Q: The target is a bacterial glutathione transferase: MAKPRLISFKICPFVQRSVILLKEKNIDFDIAYIDLSEPPEWFLTLSPTGKVPVLEVEGKVLFESAIINEYLDEVNPPSLHPDDPLEKAQNRAWMEFTSPLYMAFFKLMMSKTKEAGAEVILEANKQLDTLDKIKIQTPWFNGEKFSMVDISVAPLFVRLAFLKKHFGLDLLDGRTNLQAWSDKLLARETVINSVVEGFEDILMMRIKGAESFLVK

The starting design is a 92-residue minibinder: SDYSGMPNAEKLEAARLFKAYIYSDFVDMLDNFSGIPLDFLEEQKEAAENMIDAVESILAASDEHREELEKTLGLARDLLARLEAAIERKKS

Predicted structure:
């Protein structure tokens, strides 16, 4: 495969999944972080939709983070999916299940009152309880084999750990399966190295700028 | 939150944080999620309107930082338009 280039912004959790995947497969890649409020002209020429993340490879552009990651897995064997088509489909469904939890994190950063924040937490707790209940294999989602589901959730656990560290908000408390999973993922080198320098400072500045209930 | 009554130095800091962080994150959210609750969208529409008012208030009082603030005003208006479109789609 020709050397791929990822294009996104510094705290995008969806490009972070792609970074983890490329690092897991030992693929050399470039990444360009852009400012969406002042996108460079070369990006506007490259991506007519203006959306991120984008994968550039062989002079072509691919968008939609889930599609990017399925492509990168397919063209760089061995696959991080189970071989069985039904198991693969079930894994993909659980990867999609994480989307509401990423939305919950975004909503917490943007919620201005404790009441709004509490509603977000109540809803997130439903998804977290479900995920904890179904995460019965260890250390990874599919047992001993690290897989695409593990990659899909790793940026979420990075963000949940950030909430605990900086605000004492522990969304994994009492969820022993998720806590063990998070501990393993957060210790993994590809996950550790998947964020930019100053990542937590950037998140904190976003939370302050939004006047989130978290800083009140 | 409403910025009225806030000193212009604090409004300027809020405008800078909006341009640096909030605009991009929100555009990414609107582009990548389909199930955003209506009440959340309405709350953020009000926040965008408040940012517009804050930036306009600074611009009315001084030419200092004009180019920077005019860029921020454009972004806040763009975000408001995106939020209005998202709200309209949910009400359809």
């Amino acid at each position: 495969m020709a050397k791929p280039r990822l294009i996104s912004f510094k705290i995008c959790p969806f490009v972070q999944r792609s970074v983890i995947l490329l690092k897991e497969k030992n693929i050399d890649f470039d990444i360009a972080y852009i400012d969406l409020s002042e996108p460079p002209e070369w990006f506007l020429t490259l991506s007519p939709t203006g959306k991120v993340p984008v994968l550039e490879v062989e002079g072509k552009v691919l968008f939609e983070s889930a599609i990017i990651n399925e492509y990168l897995d397919e063209v760089n064997p061995p696959s991080l999916h189970p071989d069985d088509p039904l198991e693969k489909a079930q894994n993909r469904a659980w990867m999609e299940f994480t989307s509401p939890l990423y939305m919950a994190f975004f909503k917490l950063m943007m919620s201005k009152t404790k009441e709004a924040g509490a509603e977000v937490i109540l809803e997130a707790n439903k998804q977290l309880d479900t995920l904890d209940k179904i995460k019965i294999q260890t250390p990874w989602f599919n047992g001993e084999k690290f897989s695409m589901v593990d990659i899909s959730v790793a940026p979420l656990f990075v963000r949940l750990a950030f909430l605990k560290k900086h605000f004492g908000l522990d969304l994994l408390d009492g969820r022993t399966n998720l806590q063990a999973w998070s501990d393993k993922l957060l210790a993994r080198e590809t996950v550790i190295n998947s964020v930019v320098e100053g990542f937590e400072d950037i998140l904190m500045m976003r939370i302050k700028g939004a006047e989130s209930f978290l800083v009140k | 939150s409403d910025y009225s009554g806030m000193p212009n130095a604090e409004k300027l800091e809020a405008a800078r944080l909006f341009k640096a962080y909030i605009y991009s994150d929100f555009v990414d959210m609107l582009d990548n999620f389909s199930g955003i609750p209506l009440d959340f969208l309405e709350e953020q529409k009000e926040a965008a309107e408040n940012m517009i008012d804050a930036v306009e208030s600074i611009l009315a009082a001084s030419d200092e930082h004009r180019e920077e603030l005019e860029k921020t005003l454009g972004l806040a208006r763009d975000l408001l338009a995106r939020l209005e479109a998202a709200i309209e789609r949910k009400k359809s």

Where do they meet?

A: The binder's first helix and the following loop cover a largely nonpolar target surface that includes Phe9, Phe14, Met103, Phe106 and Met110. Around it lie the target's charged Glu38, Lys51 and Arg206, and the binder's other helices reach the edges. All structures and outcomes here come from comparing computed models, with nothing measured.

Q: The first step is Asp31Leu + Leu75Ala. The binder's Asp31, in helix 1, touches target Lys51, and Leu75, in helix 3, touches target Ser37. Is that a gain, a loss or neutral for binding?

A: A large predicted loss. The variant has no reliable placement on the target, so contacts cannot explain the result or single out either edit. The starting design remains the parent sequence, which changes only when a step improves on it.

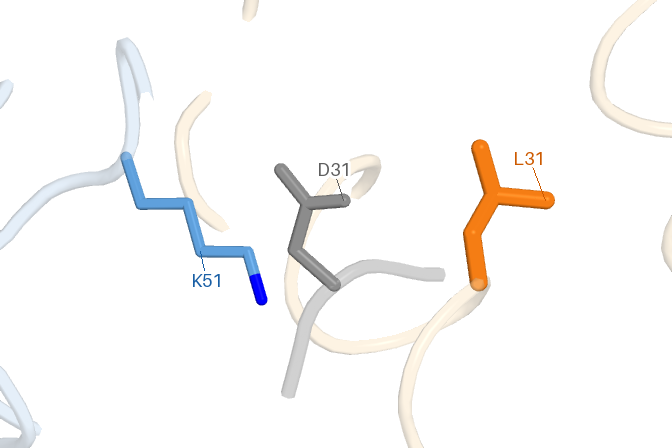
Asp31Leu is overlaid on the parent pose near target Lys51, with the old side chain gray, the new one orange and the target blue. Each close-up shows one of several predicted models, with close polar atoms joined by dashes; only those that persist from model to model count as bonds in the text.

Q: In helix 1, Tyr21 rests on target Ile202, Met205 and Arg206, and Ile22 on target Arg206, Gly209 and Ala210. Should I expect Tyr21Phe + Ile22Trp to boost binding?

A: No, expect a decline. Phe21 loses Ile202, and Trp22 trades the old contacts for target Met110. Tryptophan may be too bulky for that spot, though losing the tyrosine hydroxyl could also matter.

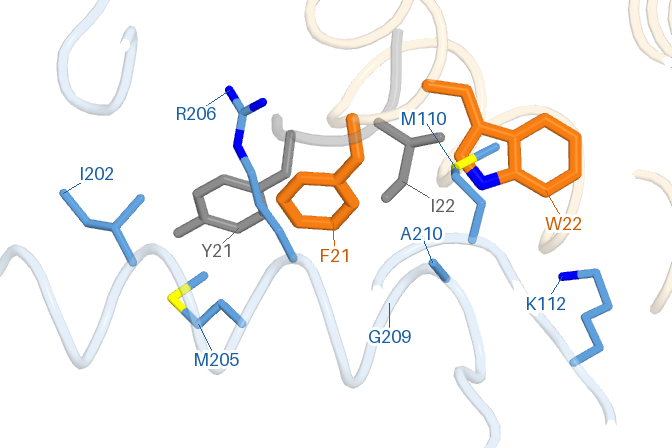
Tyr21Phe + Ile22Trp is shown with target Met110, Ile202, Met205, Arg206 and Gly209.

Q: Met29, in helix 1, touches target Met103 and Phe106, while Phe40, in helix 2, touches target Lys107 and Met110. Does Met29Leu + Phe40Arg make the binder stickier?

A: No, it is predicted to be far less sticky, with no dependable bound arrangement. A positive charge beside Lys107 or a branched replacement for flexible methionine could be responsible, but there are no contacts to check.

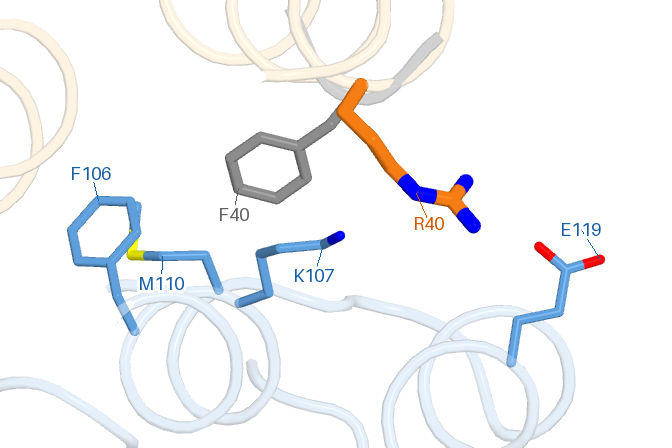
Phe40Arg is overlaid on the parent pose near target Phe106, Lys107 and Met110.

Q: Phe26, in helix 1, leans on target Met110. Does Phe26Asn weaken or strengthen binding?

A: Neither; predicted binding is steady, and the edit is not kept. Asn26 only grazes target Phe106 and Met110, while the binder's Phe40 picks up target Met103. The ring at 26 seems dispensable.

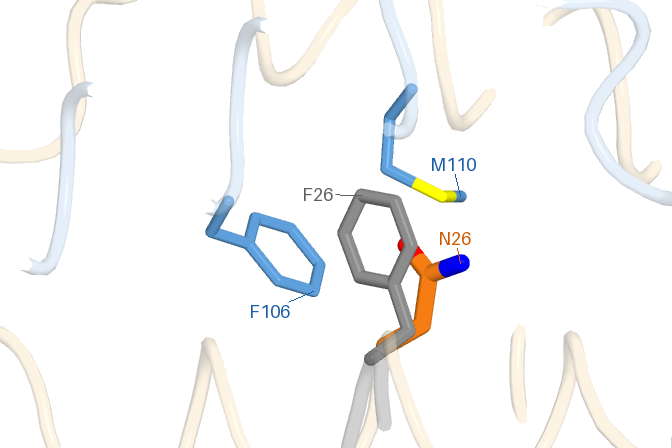
Phe26Asn is shown beside target Phe106 and Met110.

Q: Lys19, in helix 1, forms a salt bridge with target Glu38, and Gln44, in helix 2, brushes target Met110. What would you expect from Lys19Tyr + Gln44Gly?

A: Expect weaker binding. Tyr19 lies against target Ser37 and Glu38 and hydrogen-bonds to both, but the salt bridge is gone. Gly44 makes no lasting contact, and the binder's Ile22 loses target Gly209. The cost may come from the missing charge pair or from glycine loosening the helix.

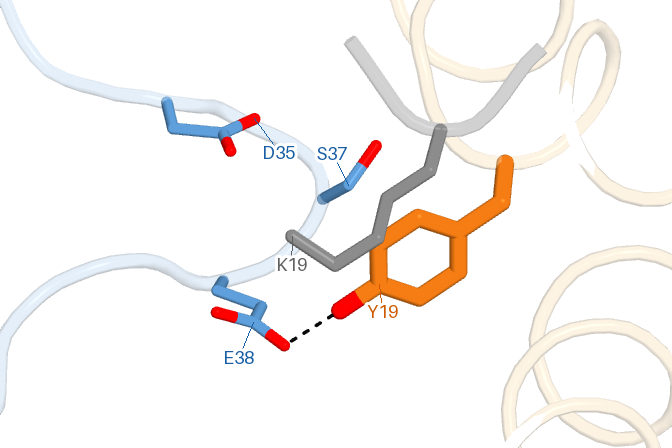
Lys19Tyr is shown with target Asp35, Ser37 and Glu38.

Q: Ile22 still sits against target Arg206, Gly209 and Ala210 in the parent sequence. How would you label Ile22Val: gain, loss or neutral?

A: A predicted gain, and it enters the parent sequence. Val22 keeps only Gly209, but elsewhere the binder's Tyr3 reaches target Glu211, Asp25 reaches target Phe9, and Gln44 hydrogen-bonds to the backbone of target Met110. The smaller side chain may let the whole binder settle more snugly.

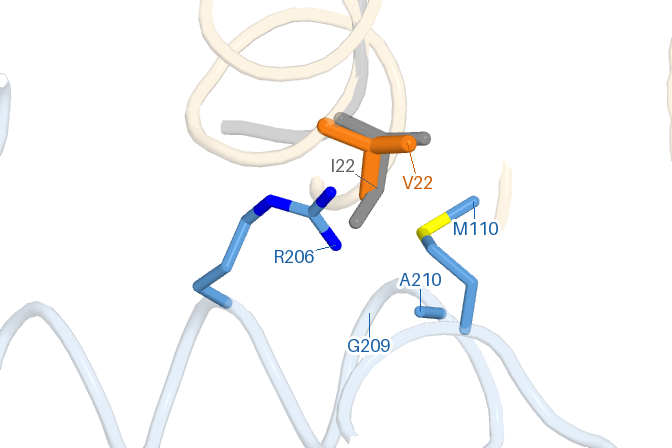
Ile22Val is shown with target Arg206, Gly209 and Ala210.

Q: In helix 1, Ser24 now touches target Leu36 and hydrogen-bonds to the backbone of Leu36 and Ser37, while Asp28 touches target Phe9. Should Ser24Pro + Asp28Phe boost binding?

A: Yes, a boost is predicted, and both edits carry forward. Pro24 keeps the Leu36 contact without the hydrogen bonds. Phe28 nestles among target Phe9, Cys12, Pro13, Phe14 and Phe106, and the binder's Phe33 also reaches Phe106, though a few other contacts drop away. Replacing a charge with a ring in this nonpolar hollow is the likeliest explanation, but the edits are not tried separately.

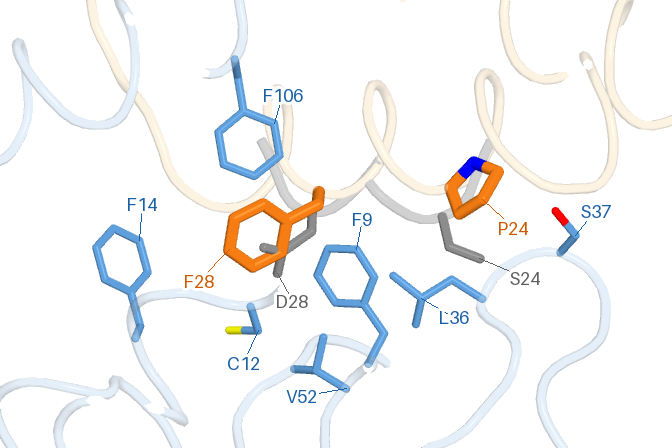
Ser24Pro + Asp28Phe is shown with target Phe9, Cys12, Phe14, Leu36 and Phe106.

Q: Asp25, in helix 1, touches target Phe106 and forms a salt bridge with target Arg206. Does Asp25Ala make the binder stickier?

A: No, it is modelled as about equally sticky, so Asp25 stays. Ala25 touches both residues, and the binder's Tyr21 regains target Ile202. The salt bridge may only just repay the cost of stripping water from its charges.

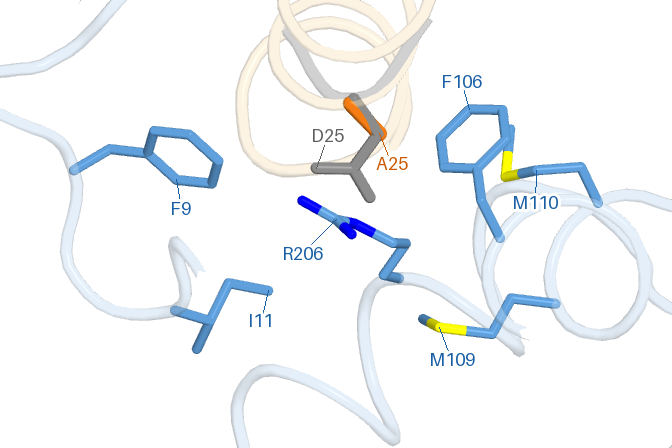
Asp25Ala is shown with target Phe106, Met110 and Arg206.

Q: Lys19 pairs with target Glu38 and makes a backbone hydrogen bond to target Ser37, and Pro24 rests on target Leu36. Does Lys19Tyr + Pro24Leu weaken or strengthen binding?

A: It weakens predicted binding. Leu24 adds target Phe9, while Tyr19 keeps the backbone bond but exchanges the salt bridge for a hydrogen bond. Both Tyr19 variants fare worse, which suggests the charge matters, although each carries a second edit.

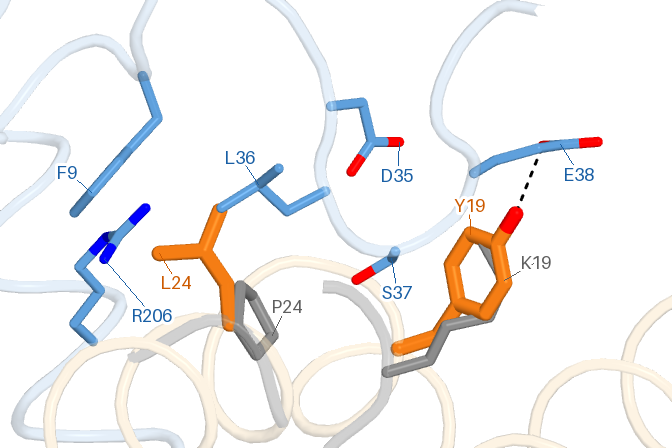
Lys19Tyr + Pro24Leu is shown with target Phe9, Leu36, Ser37 and Glu38.

Q: Phe33, in the loop after helix 1, contacts target Phe14, Tyr102, Met103 and Phe106. What would you expect from Phe33Val?

A: Expect much weaker binding. Val33 reaches only Met103, and the binder's Ile36 and Pro37 lose target Met103 and Lys107, respectively. The large ring probably both fills this pocket and holds the loop against the target.

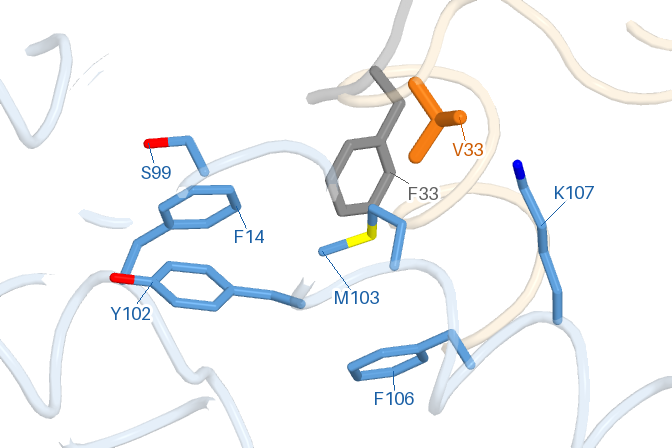
Phe33Val is shown with target Phe14, Tyr102, Met103 and Phe106.

Q: With Pro24 on target Leu36 and Phe26 on target Met110, is Pro24Ser + Phe26Met a gain, a loss or neutral?

A: A computed gain, and this becomes the parent sequence. The restored Ser24 keeps Leu36 and hydrogen-bonds to the backbone of target Ser37, while Met26 stays on Met110. That bond or methionine's more adaptable fit could be the reason.

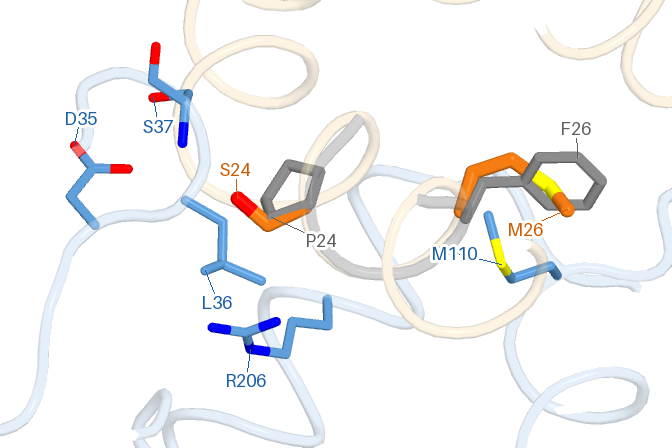
Pro24Ser + Phe26Met is shown with target Leu36, Ser37 and Met110.

Q: Asp31 still touches target Lys51. Should I expect Asp31Tyr to boost binding?

A: No, expect little change, so Asp31 stays. Tyr31 also lies against Lys51, suggesting that this position does not need a negative charge.

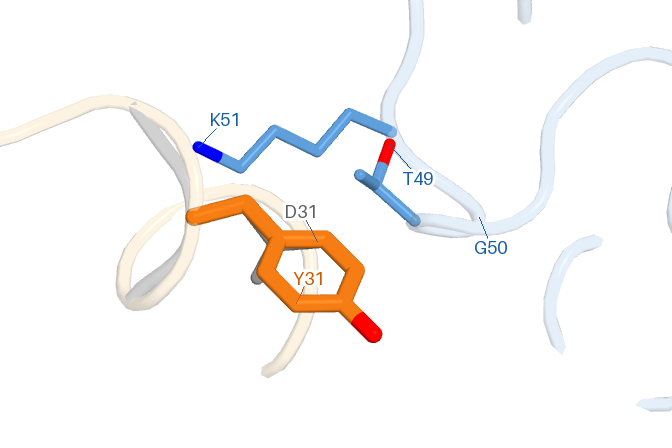
Asp31Tyr is shown with target Thr49, Gly50 and Lys51.

Q: Asp25 now touches target Met110 and pairs with target Arg206, and Phe40 covers target Lys107 and Met110. Is Asp25Glu + Phe40Tyr stickier?

A: No, far less sticky in the prediction. Glu25 keeps the salt bridge, but Tyr40 loses Met110, and the binder's Val22, Pro37 and Gln44 also lose contacts. The longer acid or the added hydroxyl may push the binder out of position.

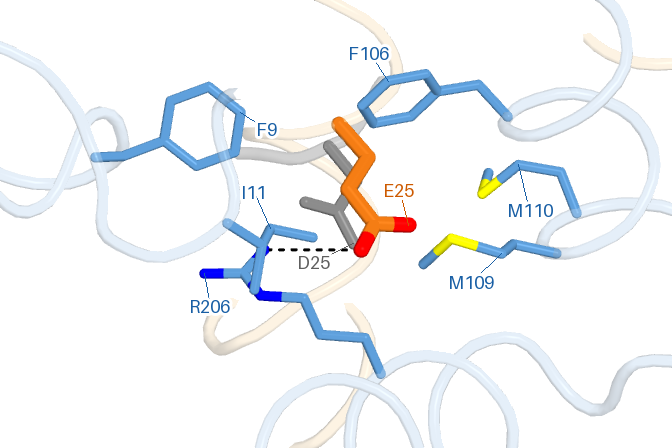
Asp25Glu is shown with target Phe106, Met110 and Arg206.

Q: Ser24 touches target Leu36 and bonds to the backbone of Ser37, while Lys71, in helix 3, forms a salt bridge with target Glu38. Does Ser24Tyr + Lys71Ala weaken or strengthen binding?

A: It is predicted to weaken it. Tyr24 hydrogen-bonds to the backbone of target Ile34, Asp35 and Leu36, and the binder's Asp31 gains a salt bridge with target Lys51. However, Ala71 has no stable contact, and the binder's Asn32 loses its bond to the backbone of target Val52. Those losses, or tyrosine's bulk, may outweigh the new bonds.

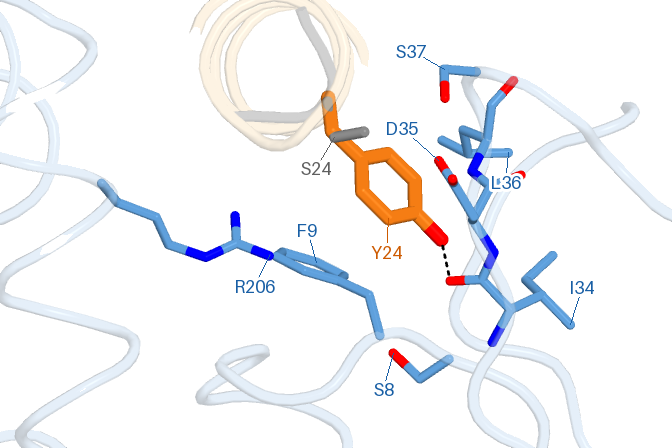
Ser24Tyr is shown with target Ile34, Asp35, Leu36 and Ser37.

Q: In the loop, Phe33 sits among target Phe14, Tyr102, Met103 and Phe106, and Ser34 just skims Met103. What would you expect from Phe33Leu + Ser34Ala?

A: Expect far weaker binding. Leu33 loses Tyr102 and Phe106, while Ala34 stays as peripheral as serine. Given Phe33Val, the missing ring is the likelier cause, though this pair does not isolate it.

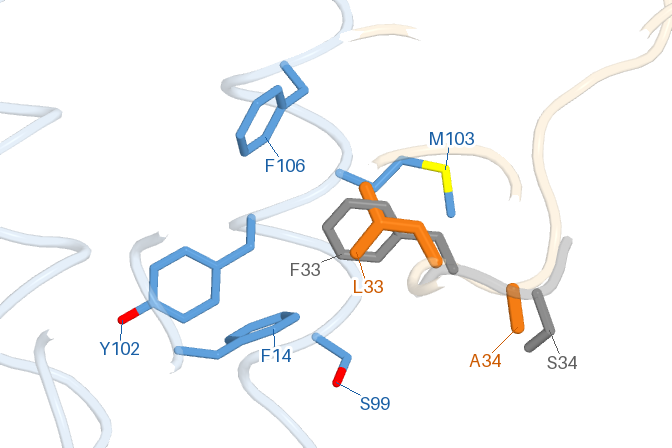
Phe33Leu + Ser34Ala is shown with target Phe14, Tyr102, Met103 and Phe106.

Q: Which design ranks highest overall?

A: Ile22Val + Phe26Met + Asp28Phe, which has a confidently modelled interface and is predicted to bind far better than the start: SDYSGMPNAEKLEAARLFKAYVYSDMVFMLDNFSGIPLDFLEEQKEAAENMIDAVESILAASDEHREELEKTLGLARDLLARLEAAIERKKS

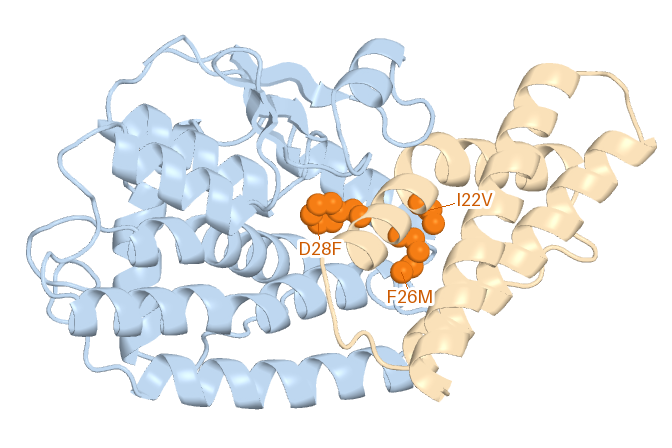
The final complex shows the target in pale blue and the binder in pale orange, with Val22, Met26 and Phe28 as orange spheres.

Q: What does this target want from a binder?

A: The predictions favor aromatic rings at binder positions 28 and 33, against the nonpolar surface around target Phe14 and Phe106. The evidence is direct for Phe33 and comes from paired edits for Phe28. They also favor compact valine at 22, and Ser24 together with Met26. Paired edits suggest keeping Phe40 on target Lys107 and Met110, and Lys19 and Lys71 near target Glu38.

The charges at binder positions 25 and 31 appear optional, since Ala25 and Tyr31 are tolerated. The predictions disfavor smaller aliphatic residues at 33 and, less certainly, bulk at 22 or 24, polar groups at 40, and removing either lysine.